# Designing a minibinder against a VRR-NUC domain protein

The target was a VRR-NUC domain protein from Selenomonas.

Target sequence: MLSRGGRKKVEKILRLHIDHESWIEQAFVREVKKRGGLALKFVSPGRVGVPDRIVLIPGGRCVFAEIKAPGKKLRKLQIAAHRVIHGFGLEVSVVSSLEEVKTFCERYFGQGIHTASVSAVRD

Starting binder sequence: SEEDYAPGEFSEEEEREADRVTEEVKEEAGDLSEEDVAMVDEVDRLMRAQFKGFLRAEADAMNPEERKDQVEIFLEELREVMQEVLAEE

A model of the two together, with the target as the first chain:
């Protein structure tokens, strides 16, 4: 029924983006958007291993996020990039399951307040 | 009844929703060749199988509402991939 060429076309498209990690990432993007944030793809041509996403959070905050399939480890270059970002006092969250998507969203969007306690510190 | 299913299987409603996406894509595309129809059907079969594997792997992390959200994400992606294979040369 489906030709050999048609099958190869379908398989090519599916292999580009369809796996466990991609579904975690799409859930992450959707859940952030539901809460008023925006999870943009993050790319730095001059630095390898940068996190997958930068998350814009209402109230003038941003957090980096690295999406991994469960049980997958950060590569050496990702570890190095995360350390550089942490060195500037910025956060990188590693999210490797739907439970961790939930935990991330509760941490940064949970009570509907944009870190009112941070504002109270008056930084 | 049939609502008792393993986490990595679709309910009857979920199967109907995926069928609905497939039919909508075919209808919206208009004049599809037999090859185009076969490609859409192959995407459907492969993506359902892969997504059921995902549901099995994440079973302990989902309550029913979270599962519903994941199925919605899958259905949106299913539509997008079907449209992509039809738009490719």
């Amino acid at each position: 029924m489906l030709s050999r060429g048609g099958r190869k076309k379908v398989e090519k498209i599916l292999r580009l983006h369809i796996d466990h990690e991609s579904w975690i990432e799409q859930a992450f993007v959707r859940e952030v958007k539901k809460r008023g944030g925006l999870a943009l793809k993050f790319v730095s041509p001059g630095r390898v291993g940068v996190p997958d996403r930068i998350v814009l959070i209402p109230g003038g905050r941003c957090v980096f996020a690295e999406i991994k399939a469960p049980g997958k480890k950060l590569r050496k270059l990702q570890i190095a990039a995360h350390r550089v970002i942490h060195g500037f006092g910025l956060e990188v969250s590693v999210v490797s399951s739907l439970e961790e998507v939930k935990t991330f969203c509760e941490r940064y969007f949970g009570q509907g307040i944009h870190t009112a306690s941070v504002s109270a510190v008056r930084d | 009844s049939e609502e008792d299913y393993a986490p990595g299987e679709f309910s009857e409603e979920e199967e109907r929703e995926a069928d609905r996406v497939t039919e909508e894509v075919k209808e919206e595309a208009g004049d599809l060749s037999e090859e185009d129809v076969a490609m859409v059907d192959e995407v459907d079969r492969l993506m359902r199988a892969q997504f059921k594997g995902f549901l099995r792997a994440e079973a302990d992390a989902m309550n029913p509402e979270e599962r519903k959200d994941q199925v919605e994400i899958f259905l949106e992606e299913l539509r997008e991939v079907m449209q992509e294979v039809l738009a490719e040369e």

All structures and binding changes described here were computed by a structure prediction model, and none was measured.

## Along the binder's helices

The first variant combined Phe51Met, Glu58Gln and Gln70Leu in the binder and was expected to leave affinity intact. In helix 2, Met51 lay against the target's Trp23, as the phenylalanine had. Glu58 had formed hydrogen bonds with the target's His20 and the backbone of its Leu98, whereas Gln58 kept only a packing contact with Leu98. In helix 3, Gln70 had also rested on Leu98, but Leu70 merely grazed that residue and Trp23. The hydrogen bonds thus seemed dispensable in this combination, although gains and losses may have cancelled. The starting design was retained.

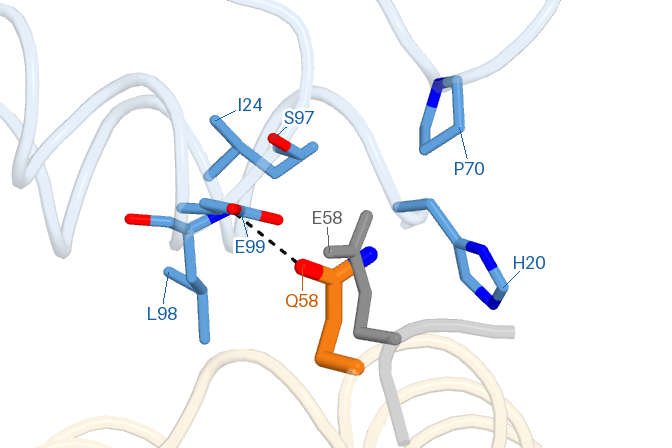
Binder mutation Glu58Gln near the target's His20, Ser97 and Leu98, with the old side chain gray, the new one orange and target residues blue. Here and below, any dashes link polar atoms that lie close in one sampled model; the discussion ignores those that don't recur across predictions.

For Glu35Val, Phe54Ile and Glu58Gln together, the predicted verdict was much worse binding. The model could no longer place the binder reliably, so the new contacts were unknown. The binder's Glu35 had hydrogen-bonded to the target's Ser3, which a valine side chain cannot do, and its Phe54 had covered the target's His20, Trp23 and Leu98 with a ring broader than isoleucine. Either loss could have mattered, perhaps compounded by Gln58, but no single mutation could be blamed. All were discarded.

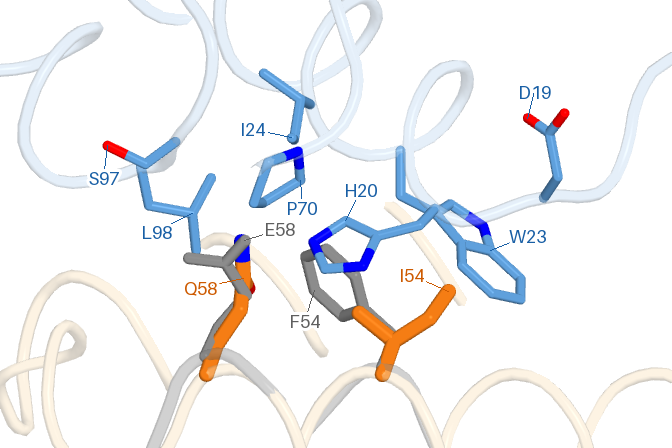
Binder mutations Glu58Gln and Phe54Ile, laid onto the earlier design's pose, near the target's His20, Trp23 and Leu98.

## The margins of the interface

For the Ala49Lys variant, the computed strength of binding persisted. Neither side chain at this position in the binder's helix 2 made lasting contact with the target, which probably explained why added length and positive charge made so little difference. Alanine stayed.

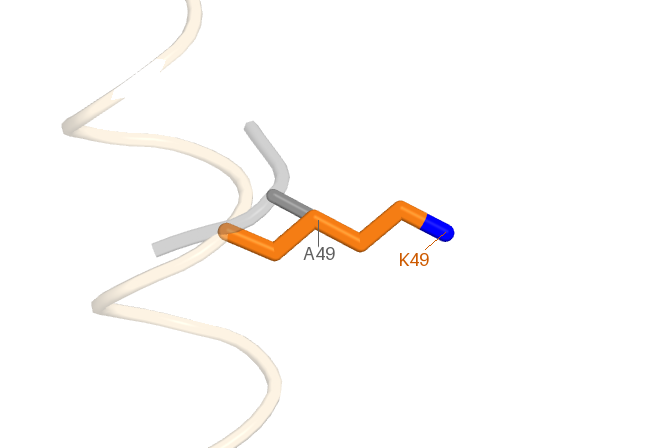
Binder mutation Ala49Lys, with no target residue close enough to be drawn.

By the model's reckoning, the Glu89Lys variant was about as good a binder as the best design so far. It reversed the charge on the binder's C-terminal residue, which had no steady partner on the target before or after. The mutation was not kept.

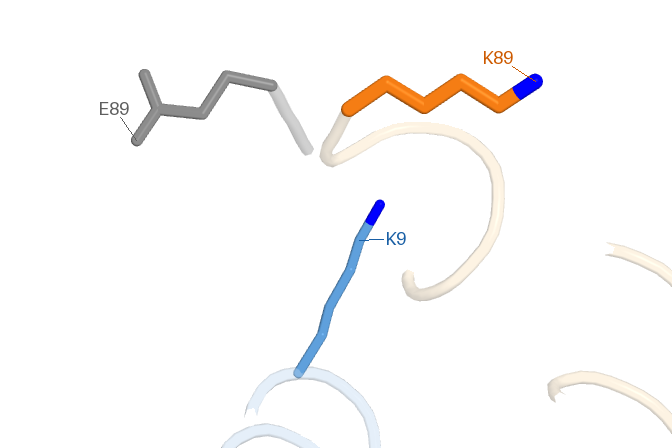
Binder mutation Glu89Lys beside the target's Lys9.

For Glu66Asp, the model expected binding to rise. In the binder's helix 3, Glu66 had formed a salt bridge with the target's Lys102, and Asp66 preserved it. Aspartate carries the same charge on a side chain one carbon shorter, so it may have held the pair with less flexibility, though the contacts alone did not explain the gain. This variant became the best design so far.

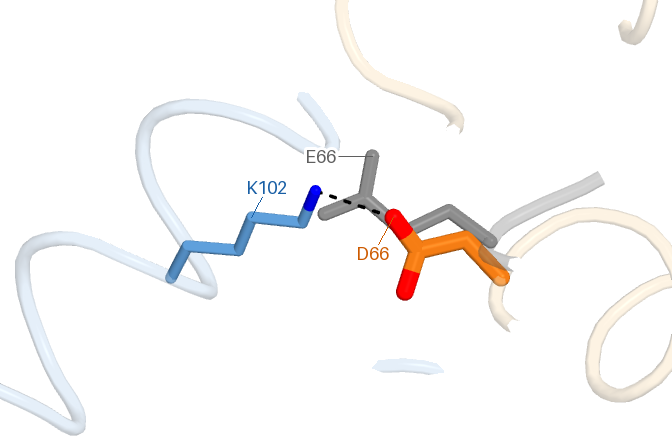
Binder mutation Glu66Asp beside the target's Lys102.

## Around the target's His20, Trp23 and Leu98

With Gln50Met, the binder was predicted to hold the target much as before. Gln50, in helix 2, had touched the target's Ile18 and Asp19 and hydrogen-bonded to its Trp23, while Met50 made nonpolar contact with Ile18 and Trp23. Nearby, the binder's Glu77 gained hydrogen bonds to the target's Trp23 and Gln26, but binder residues Met47, Ile73 and Phe74 lost touch with Trp23. The rearrangement looked like an even trade, and glutamine stayed.

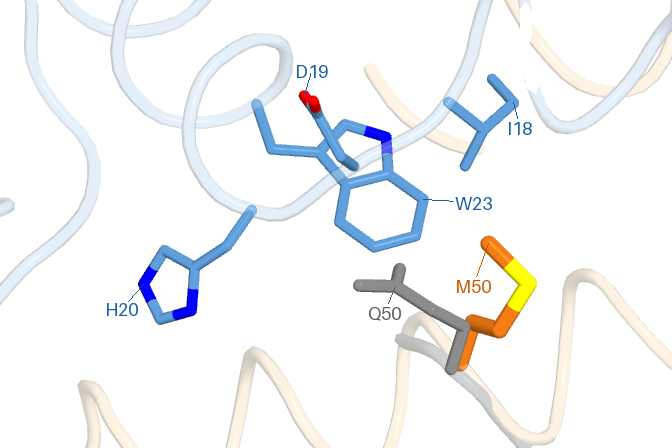
Binder mutation Gln50Met near the target's Ile18, Asp19, His20 and Trp23.

Glu58Ala in the binder was expected to lower affinity sharply, and it left the model without a dependable arrangement for the complex. Glu58 had nestled against the target's His20, Ser97 and Leu98, hydrogen-bonding to His20 and the Leu98 backbone. Alanine offers neither the reach nor the polar tip. Because glutamine had been tolerated in the first variant without those bonds, filling the space may have mattered as much as bonding. Glutamate was retained.

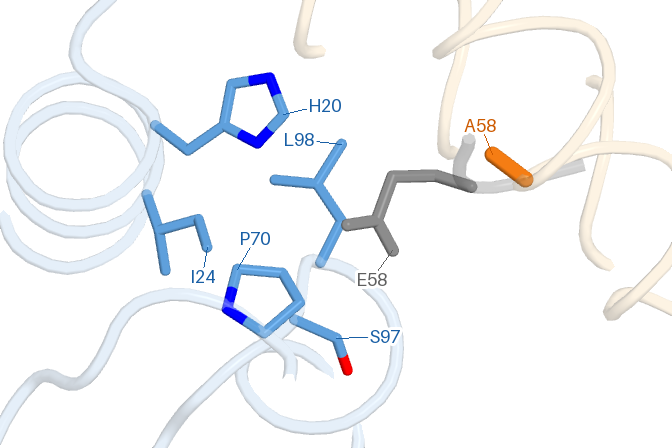
Binder mutation Glu58Ala near the target's His20, Ser97 and Leu98.

For Glu58Tyr, the computed verdict was far worse binding, again with no trustworthy placement of the binder. Tyrosine has ample bulk and can form hydrogen bonds, but its rigid ring probably could not fit where the slender glutamate had lain between the target's His20 and Leu98. The site appeared to need a particular size and shape, and the mutation was dropped.

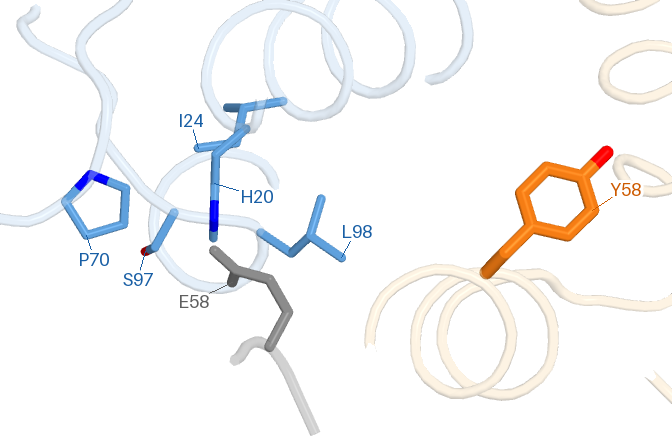
Binder mutation Glu58Tyr, laid onto the earlier design's pose, near the target's His20, Ser97 and Leu98.

For the Gln70Phe variant, the predicted strength of binding was about unchanged. The binder's Gln70 had contacted only the target's Leu98, while Phe70 also reached Trp23 and Ala27. Elsewhere, the binder's Glu77 gained hydrogen bonds to the target's Trp23 and Gln26. However, the binder's Gln50 traded its hydrogen bond to Trp23 for simple packing and left the target's Asp19, and the binder's Met47 lost contact with Trp23. These shifts may have offset the wider nonpolar coverage. The mutation was not adopted.

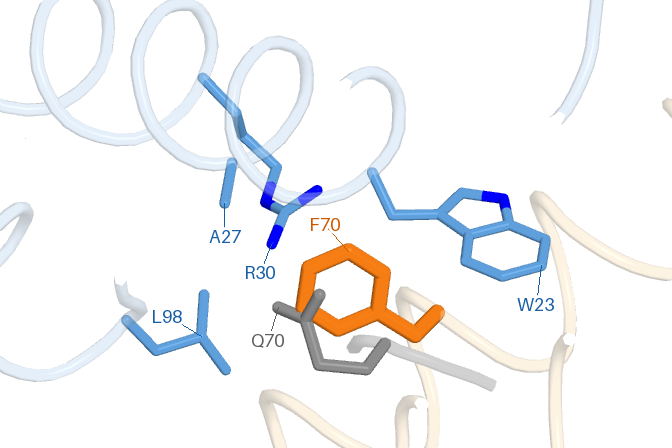
Binder mutation Gln70Phe near the target's Trp23, Ala27, Arg30 and Leu98.

In the model's estimation, the Met47Tyr variant was a far weaker binder than the best design so far, and its position on the target became uncertain. Met47, in the binder's helix 2, had fitted against the target's Leu14, Ile18 and Trp23. A flexible, nonpolar side chain can adapt to such a hydrophobic patch, whereas tyrosine may have crowded it or buried a hydroxyl group without a partner. Methionine stayed.

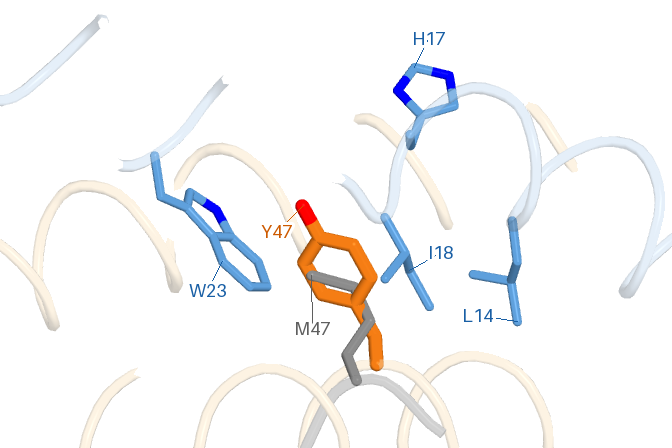
Binder mutation Met47Tyr near the target's Leu14, His17, Ile18 and Trp23.

For Gln70Met, the model expected binding to strengthen. The binder's Met70 kept the glutamine's contact with the target's Leu98 and extended to Trp23 and Ala27. Phenylalanine had reached the same residues without benefit, and leucine, tried alongside other mutations, had hardly reached the surface, so nonpolar character alone seemed insufficient. The long, unbranched methionine probably filled the space without disturbing its neighbours. This variant, carrying Asp66 and Met70, became the best design so far.

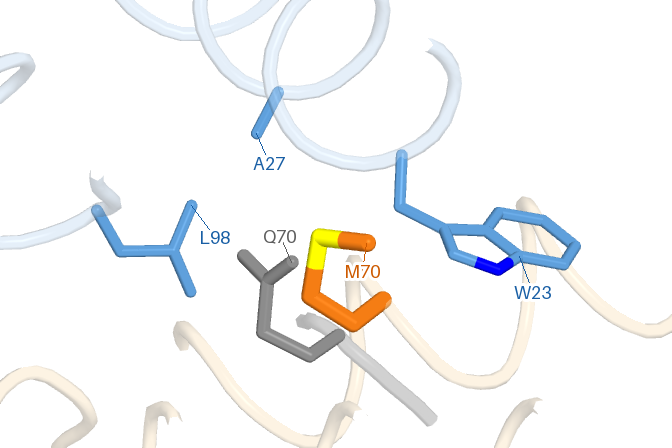
Binder mutation Gln70Met near the target's Trp23, Ala27 and Leu98.

With Glu58Tyr, now made alongside Met70, the binder was predicted to bind far less avidly, and the model could not settle on a docked structure. The glutamate had still been bonded to the target's His20 and Leu98 backbone, and the added packing at binder position 70 evidently did not make up for replacing it with a ring. Glu58 remained.

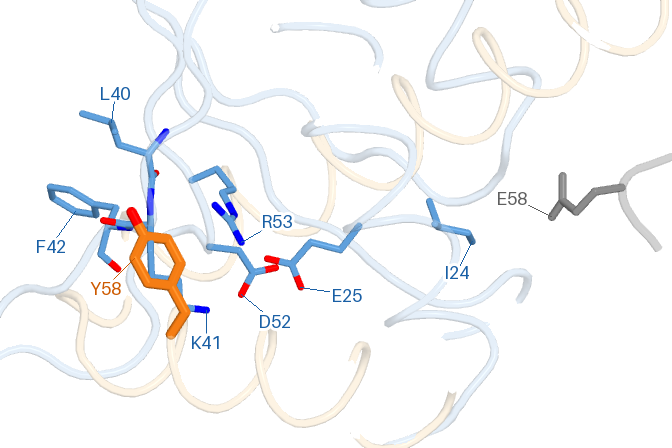
Binder mutation Glu58Tyr, laid onto the earlier design's pose, with the target's Ile24, Glu25, Leu40, Lys41, Phe42, Asp52 and Arg53.

## The target's N-terminal stretch and the rim of the Trp23 patch

Phe51Trp, Asn63Asp and Glu88Met in the binder were together expected to lower affinity. Trp51 still met the target's Trp23, and loop position 63 only brushed the target's Lys102 with either side chain. Glu88 had made a backbone hydrogen bond to the target's Lys9, whereas Met88 leaned on Lys9 and Ile13.

Elsewhere, binder residues Met39 and Val81 gained contact with the target's Lys9 and Ile13, respectively, and the binder's Glu77 gained a hydrogen bond to Trp23. Yet that tryptophan lost its hydrogen bond with the binder's Gln50 and its packing with the binder's Met47 and Ile73. The bulkier Trp51 may have unsettled this cluster, but its effect was not isolated. None of the mutations was kept.

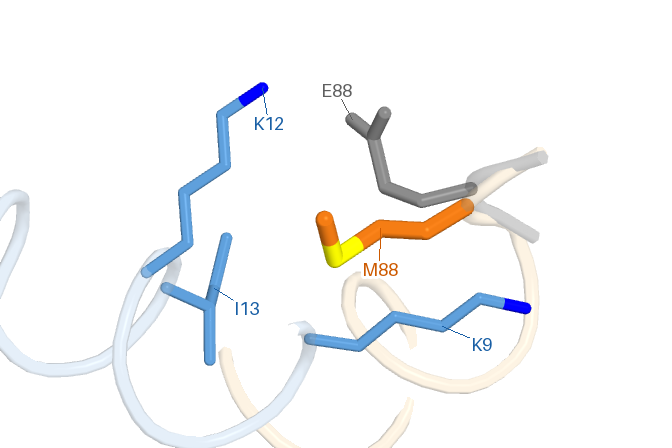
Binder mutation Glu88Met near the target's Lys9, Lys12 and Ile13.

For Glu77Met, the predicted verdict was steady binding. In the binder's helix 3, Glu77 had lain against the target's Ile18 and Trp23, while Met77 lay against Trp23 and Gln26. The charge seemed unnecessary, but exchanging one neighbour for another brought no clear gain, and the best design so far was unchanged.

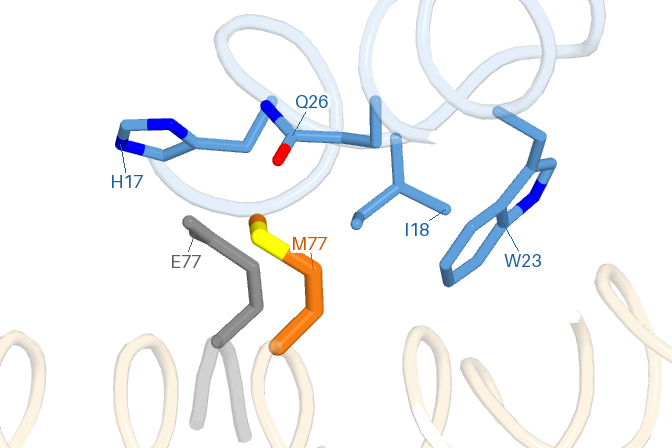
Binder mutation Glu77Met near the target's His17, Ile18, Trp23 and Gln26.

For the variant combining Glu35Gln, Ala38Lys and Val85Met, the modelled strength of binding held. The binder's Gln35 preserved the glutamate's hydrogen bonds to the target's Ser3 and added packing against Leu2 and Ser3. Lys38 touched the target's Met1 and Leu2, as alanine had. Met85 kept the valine's backbone hydrogen bond to the target's Lys9 and its contacts with Val10 and Ile13, and both it and the binder's Met39 now rested against Lys9. This end of the interface seemed accommodating, but the extra contacts earned nothing overall, and the mutations were set aside.

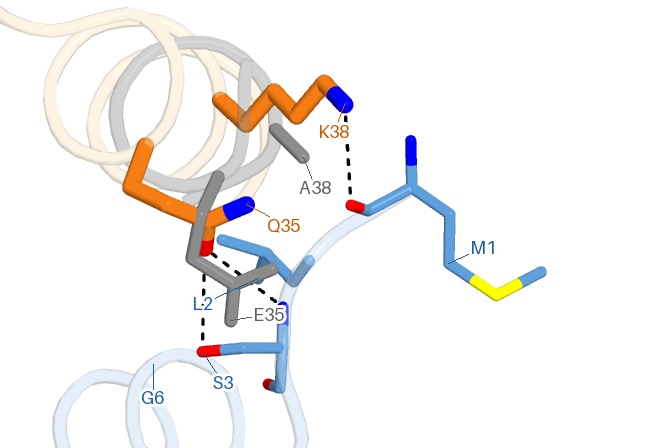
Binder mutations Glu35Gln and Ala38Lys near the target's Met1, Leu2, Ser3 and Gly6.

The variant combining Asp60Lys, Glu77Met and Met82Gln was, by the model's reckoning, a stronger binder than the best design so far. The binder's Met77 kept contact with the target's Trp23 and gave up Ile18. Binder positions 60, in helix 2, and 82, in helix 3, had no persistent target contact before or after. Since Glu77Met alone had been neutral, the gain presumably involved one or both of the other mutations, perhaps through the binder's own fold or charge balance. The contacts did not account for it. All three were carried forward.

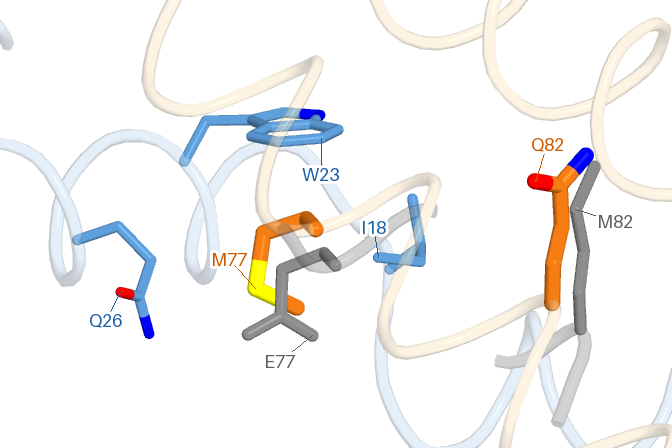
Binder mutations Glu77Met and Met82Gln, with the target's Ile18, Trp23 and Gln26.

## The whole interface

The best design overall carried Asp60Lys, Glu66Asp, Gln70Met, Glu77Met and Met82Gln. It was predicted to bind far better than the starting design, and the model was confident of its interface.

Final binder sequence: SEEDYAPGEFSEEEEREADRVTEEVKEEAGDLSEEDVAMVDEVDRLMRAQFKGFLRAEAKAMNPEDRKDMVEIFLEMLREVQQEVLAEE

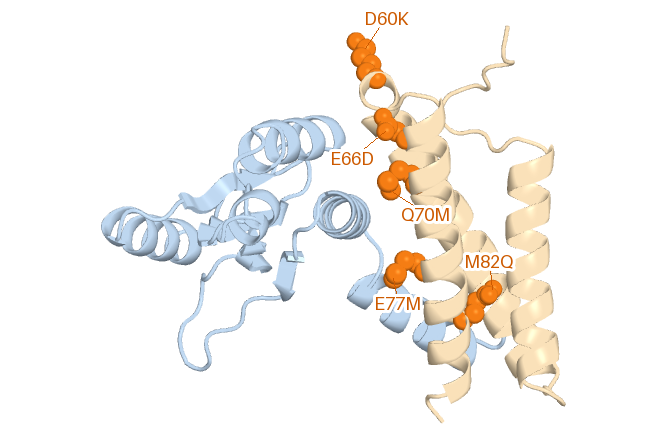
The whole final complex, with the target pale blue, the binder pale orange and the side chains that differ from the start as orange spheres.

The predictions favored a close-fitting nonpolar surface around the target's Trp23 and Leu98, built from binder residues Met47, Phe51, Phe54, Met70, Ile73, Phe74 and Met77. Flexible methionine did best among the side chains tried at positions 47 and 70. The binder's Met39, Val43 and Leu46 continued this surface over the target's Val10 and Leu14.

Among polar contacts, the predictions favored glutamate at binder position 58, facing the target's His20 and Leu98 backbone, and the shorter aspartate at 66, facing the target's Lys102. Either glutamate or glutamine at binder position 35 could bond to the target's Ser3. Acidic binder residues at 42, 69 and 72 paired with the target's Arg7, Arg30 and Lys34, although these positions were never varied.

The changes to avoid were tyrosine at binder position 47 and alanine or tyrosine at 58. Valine at 35, isoleucine at 54 and tryptophan at 51 were suspect, but appeared only in combinations. Extra contacts alone did not reliably improve predicted binding, particularly when existing contacts with the target's Trp23 were lost in exchange.